Student: The target is a pterin-binding domain-containing protein from Halogranum, possibly just one domain of it: MVDSDVQTLLSELAAQLDATASRPMRPEVTHWVAEADAIAGDVADADLPNDVVAERVGHVRDLLSNVDETGDEEADDHVAAAETLADEVLARLDDE

The starting design is an 84-residue minibinder: SEEEVRELIEEIEELVEELEERGVEEPELAENVKTFIELFKDEIIESMRKGPKDPRARRRFRWYIKKLEFYYKVLMEIREEANQ

Structure prediction before any mutation:
């Protein structure tokens, strides 16, 4: 089970991706962002083992790698923040 | 409900049509809204139907509804500005 620092990062990851819903994004990237948000929220809301969290967050990162640009600067910032948060989660789980 | 979601989509489509008929120049927004609805209407309804038994589908539905509500709000603001 993940510690409270990792849990906080997961909540922030989900919040960043959730914020993209209120931005004017290109329809072509929507399915990757919507699925990434669904996974991040699922992981943030559950109490999952470290190896499951790592697998799910890795999947979030893979989905977001398909998003070069959203067409909206603020949405781009949210995606970039989400990628940074996902990297931080994975780094912390790798050290534990 | 499913009927409420379909009504929201219809209201958004009607707003886009109204603004286009009135000559309001927002072609990129109009295209994004129409394309989003065309691509995702069925998935939005499916996510709603799956939501009671599938937390991931419920979150996906919530994300989609927020997007629809965002588009509705922006279109309403544009209409309000055009009415002045």
């Amino acid at each position: 089970m993940v510690d409270s620092d990792v849990q906080t990062l997961l909540s922030e990851l989900a919040a960043q991706l959730d914020a993209t819903a209120s931005r004017p994004m290109r329809p072509e990237v929507t399915h990757w962002v919507a699925e990434a948000d669904a996974i991040a929220g699922d992981v943030a809301d559950a109490d999952l083992p470290n190896d499951v969290v790592a697998e799910r967050v890795g999947h979030v990162r893979d989905l977001l790698s398909n998003v070069d640009e959203t067409g909206d600067e603020e949405a781009d910032d949210h995606v970039a923040a989400a990628e940074t948060l996902a990297d931080e989660v994975l780094a912390r789980l790798d050290d534990e | 409900s499913e009927e409420e979601v379909r009504e929201l989509i219809e209201e958004i489509e009607e707003l886009v049509e109204e603004l286009e008929e009135r000559g309001v120049e927002e072609p990129e927004l109009a295209e994004n809204v129409k394309t989003f609805i065309e691509l995702f209407k069925d998935e939005i309804i499916e996510s709603m139907r799956k939501g009671p038994k599938d937390p991931r589908a419920r979150r996906r539905f919530r994300w989609y509804i927020k997007k629809l509500e965002f588009y509705y709000k922006v279109l309403m603001e544009i209409r309000e500005e055009a009415n002045q």

Where do they meet?

Tutor: The site covers two helical stretches of the target, roughly L17 to S22 and P27 to D45, and the loop between them. The binder lays helix 3 across it, with helix 2 alongside. All structures and binding changes here are computed predictions, not experimental observations.

Student: Each mutant is compared with the parent, the best design so far. What does L39F do?

Tutor: Predicted affinity is about the same, so the parent stays. On binder helix 2, leucine only grazes the target's P27. Phenylalanine rests against it more fully, but the added contact brings no clear benefit.

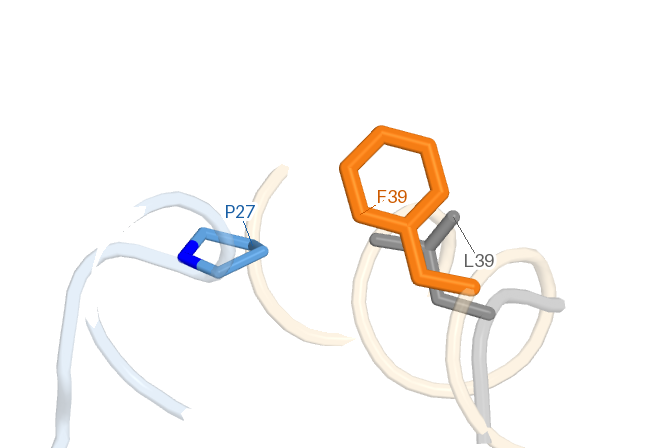
L39F beside target P27, with the old side chain gray, the new one orange and target residues blue. Dashes in these pictures mark polar contacts in a single prediction; the description keeps to bonds found in a majority of the models.

Student: What about F70E, on helix 3?

Tutor: That mutant is far inferior by the score. The binder's F70 lies against target S22, R23 and P24, while the mutant cannot be placed reliably. A charged carboxylate is probably a poor substitute for a broad ring on this loop.

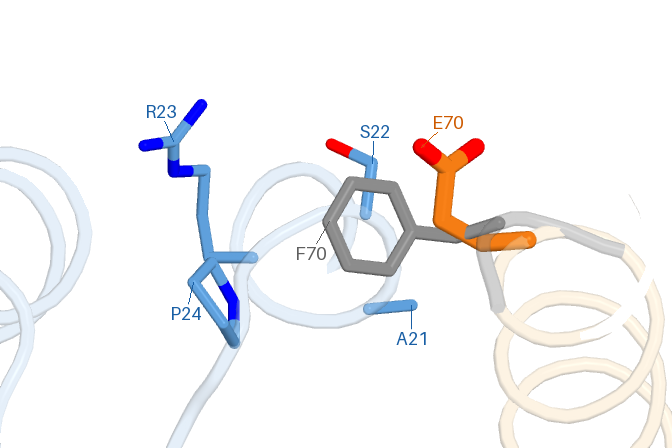
F70E with target A21, S22, R23 and P24.

Student: And K67M?

Tutor: The modelled interaction gets weaker. The binder's K67 donates hydrogen bonds to the target backbone at T20 and R23. Methionine keeps the contact with target A21 but has no donor, which may explain the loss.

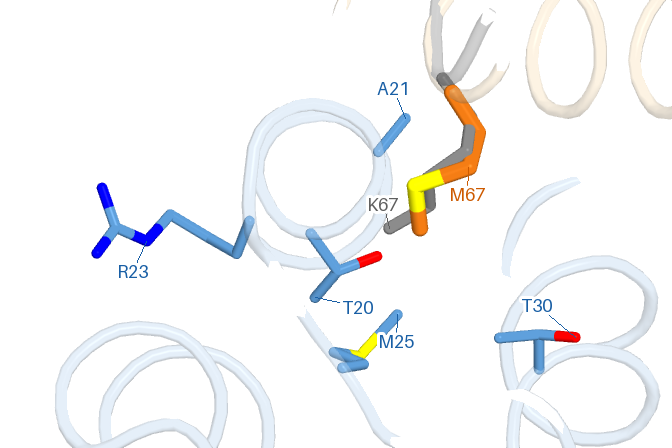
K67M near target T20, A21 and R23.

Student: How do N32Y and K67A fare together?

Tutor: The pair is computed to be unfavorable. On helix 2, tyrosine extends the contact from target P27 to P24, M25 and R26. Alanine, however, gives up lysine's backbone bonds and scarcely reaches target A21. That may outweigh the added contact, though neither edit is isolated.

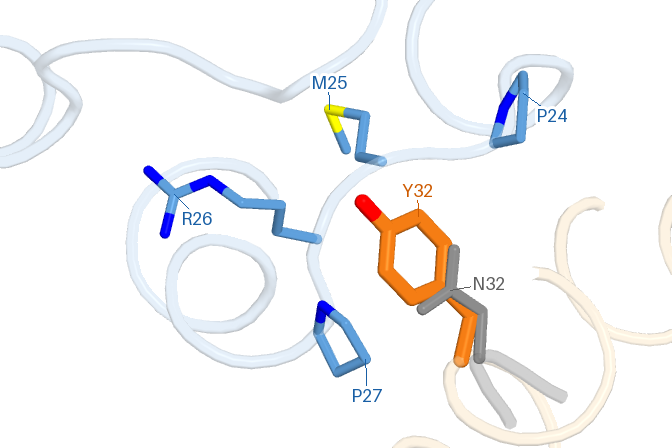
N32Y with target P24, M25, R26 and P27.

Student: What happens with K66V?

Tutor: The score is essentially unchanged, and the edit is not kept. Valine still touches target A21 but loses lysine's salt bridge to target D18, suggesting that this charge pair adds little overall.

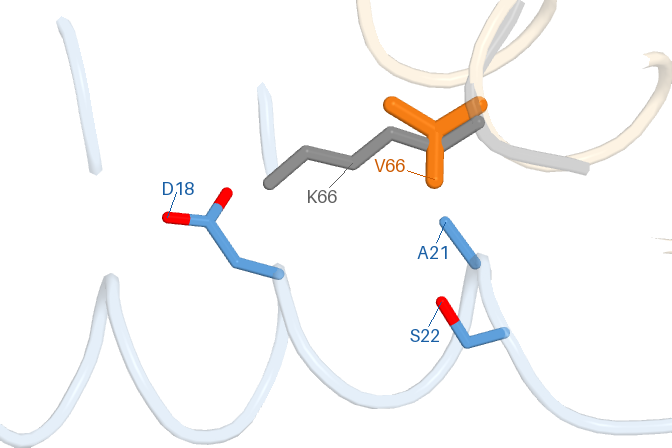
K66V beside target D18, A21 and S22.

Student: And F70A?

Tutor: Predicted affinity is much lower. Alanine reaches target S22 but not R23 or P24, and a new contact between binder Y71 and target P24 does not compensate. Since alanine adds no charge, losing the ring itself appears costly.

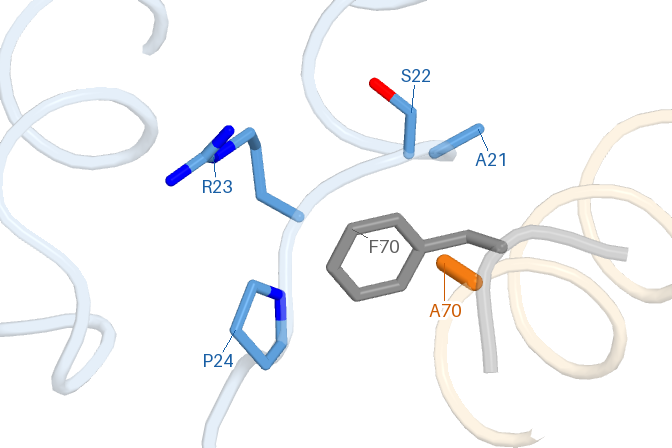
F70A against target S22, R23 and P24.

Student: What does K67R give?

Tutor: A mutant that is inferior by the score. Arginine keeps the positive charge and the bond to the target's R23 backbone, but bonds to A21 in place of T20. Charge alone seems insufficient, and lysine's geometry may fit better.

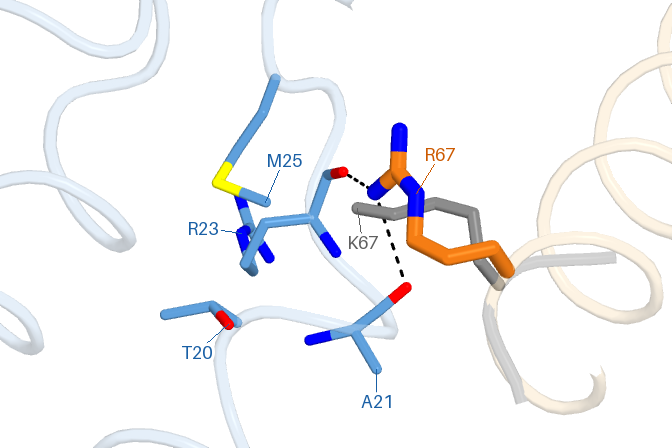
K67R near target T20, A21, R23 and M25.

Student: Suppose W63Y comes with F70H.

Tutor: Then predicted affinity is lower. On helix 3, tyrosine keeps tryptophan's hydrogen bond to target T20 but loses the one to the L17 backbone. Histidine touches target S22 while letting go of R23 and P24. That resembles F70A, but this mutant cannot separate the edits.

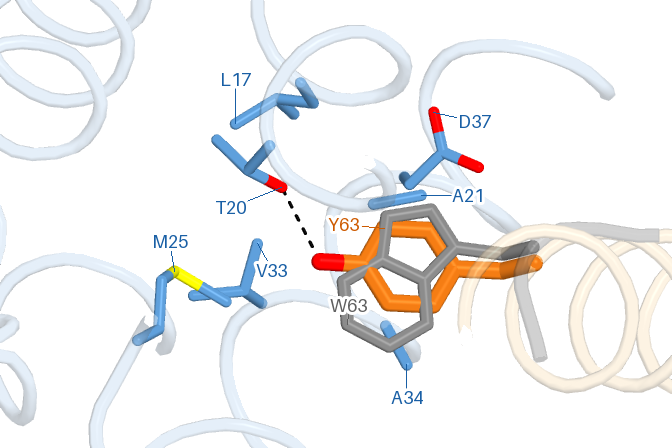
W63Y among target L17, T20, A21, V33, A34 and D37.

Student: How about F70K?

Tutor: It is computed to be strongly unfavorable, and no dependable bound arrangement emerges. With either charge faring badly in place of the ring, the target's S22 to P24 stretch seems to prefer a flat, nonpolar partner.

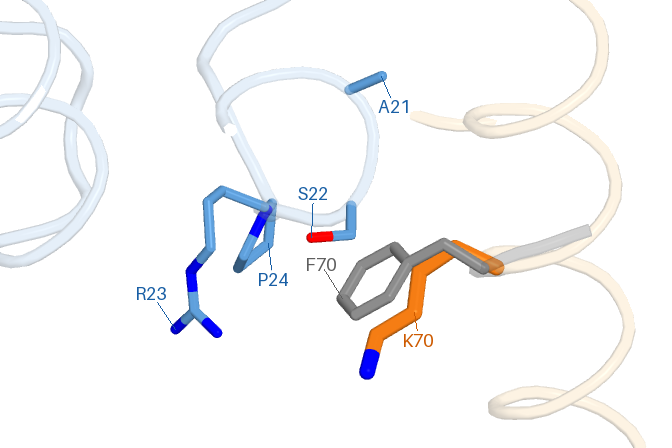
F70K with target A21 through P24.

Student: And N32F combined with F70E?

Tutor: The modelled interaction gets much weaker. The placement is too uncertain to say what replaces the old contacts with target P27 and S22 to P24. F70E alone behaves similarly, so N32F offers no rescue.

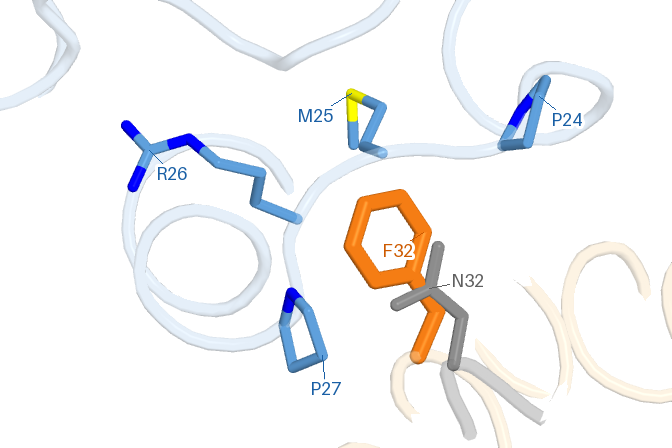
N32F near target P24 through P27.

Student: What does R56V do?

Tutor: Predicted affinity is higher, and this mutant becomes the parent. The binder's arginine, on helix 3, forms a salt bridge with target D42 but also sits near the target's own R56. Valine fits against target A38 and D42 without a charge. Relief of repulsion plausibly outweighs the lost bridge.

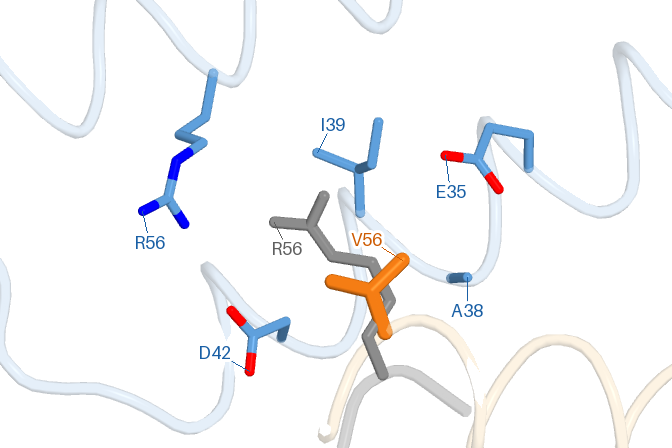
Binder edit R56V with target A38, I39, D42 and R56.

Student: What about W63Y alone, on that parent?

Tutor: It is superior by the score and is carried forward with V56. Tyrosine keeps the hydrogen bond to target T20 and the contacts with A21, A34 and D37, while giving up L17, M25 and T30. Those contacts do not explain the gain. The result does point to F70H as the earlier pair's liability, although the parent differs.

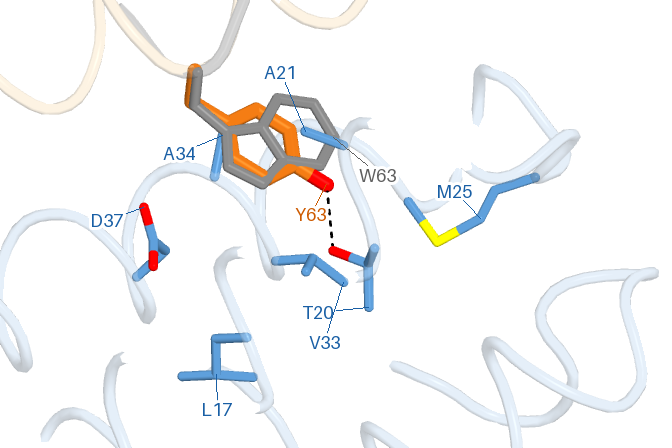
W63Y with target L17, T20, A21, M25, A34 and D37.

Student: And E43I with K67I?

Tutor: The modelled interaction holds about level, so the parent stays. Binder position 43, on helix 2, loses a hydrogen bond to target H31, and position 67 loses its backbone bonds while still touching target A21. Lysine's bonds are thus not indispensable in every setting. One edit might offset the other, but the contacts leave that unresolved.

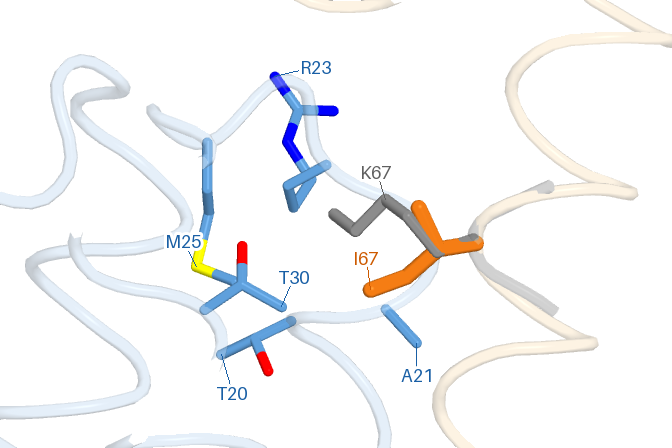
K67I beside target T20, A21 and R23.

Student: What comes of P55S with F61L?

Tutor: This pair is computed to be favorable, and both edits join the parent. Proline only brushes target D42, whereas serine hydrogen-bonds to it, and the binder's neighboring V56 gains contact with target I39. Position 61, also on helix 3, has no lasting target contact before or after. Serine offers the visible explanation, but leucine could act through the binder's fold.

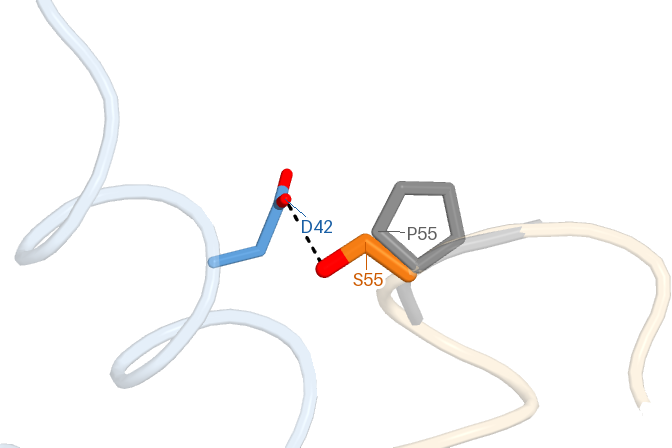
P55S beside target D42.

Student: How do R62H and Y63V fare?

Tutor: Predicted affinity is far lower. Histidine drops arginine's salt bridge to target D18. Valine retains target A34 and D37 but loses A21 and the hydrogen bond to T20, and binder K67 loses its bond to T20 too. Valine is probably too short to span the target's helices, though either edit could contribute.

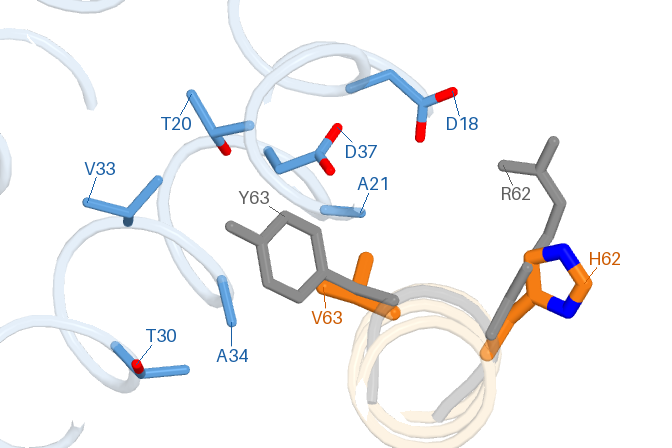
Y63V and R62H with target D18, T20, A21, A34 and D37.

Student: And Y63I with F70R?

Tutor: The mutant is greatly inferior by the score. Isoleucine lies against target A34, D37 and A38, leaving T20 and A21, while arginine merely skims S22. Binder K66 also loses its bridge to target D18, and binder K67 its bond to target R23. Removing both rings appears to loosen this end of the interface.

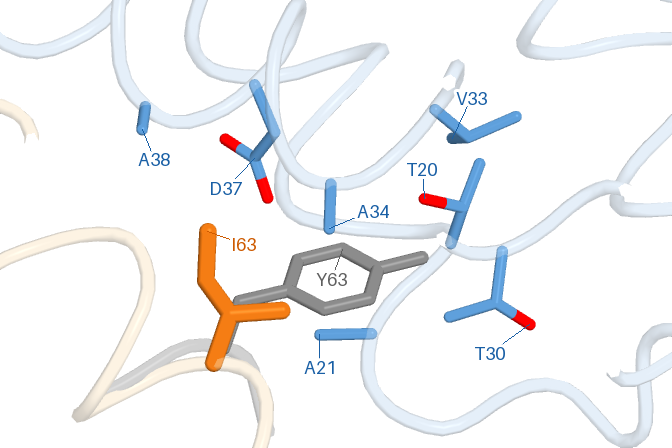
Y63I among target T20, A21, A34, D37 and A38.

Student: What about F36Q with R59L?

Tutor: The modelled interaction gets weaker. On helix 2, glutamine turns a marginal contact into hydrogen bonds with target T30 and the M25 backbone. On helix 3, leucine keeps target A38, G41 and D42 but loses arginine's salt bridge to D45. That loss, or the cost of burying a polar glutamine, could be responsible.

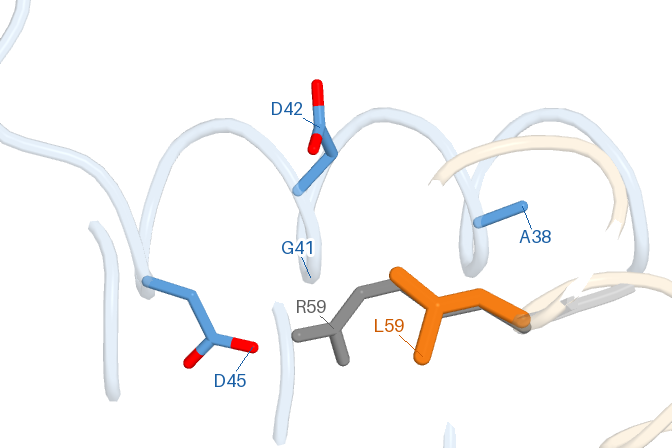
R59L with target A38, G41, D42 and D45.

Student: Which design is best overall?

Tutor: The one carrying P55S, R56V, F61L and W63Y. Its predicted affinity is far higher than the starting design's, and its interface is modelled with confidence: SEEEVRELIEEIEELVEELEERGVEEPELAENVKTFIELFKDEIIESMRKGPKDSVARRRLRYYIKKLEFYYKVLMEIREEANQ

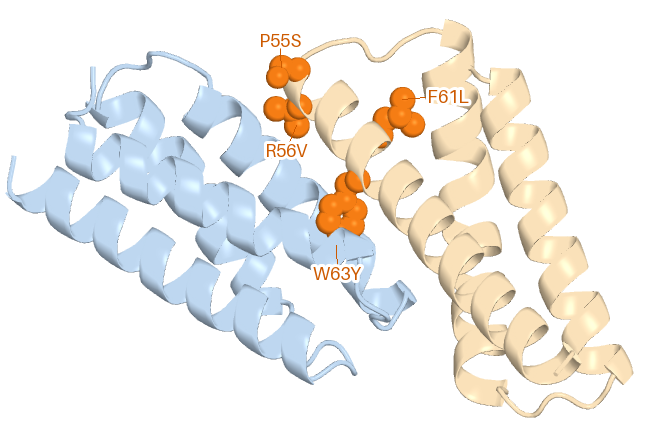
The final complex, with the target pale blue, the binder pale orange and side chains that differ from the start as orange spheres.

Student: So what does this target want from a binder?

Tutor: The predictions favor an interface carried by binder helix 3, with phenylalanine at 70 against the target loop and tyrosine at 63 reaching from target T20 to D37. They favor a small, uncharged valine at 56, near the target's R56, and serine at 55 beside target D42, though serine is assessed only together with L61. Lysine at 67 is preferred to methionine or arginine. Arginines at 59 and 62 face target D45 and D18, but the case for them rests on paired edits.

Binder positions 39 and 66 appear more tolerant. The predictions argue against a small or charged residue at 70, arginine at 56 and, less certainly, a short branched side chain at 63.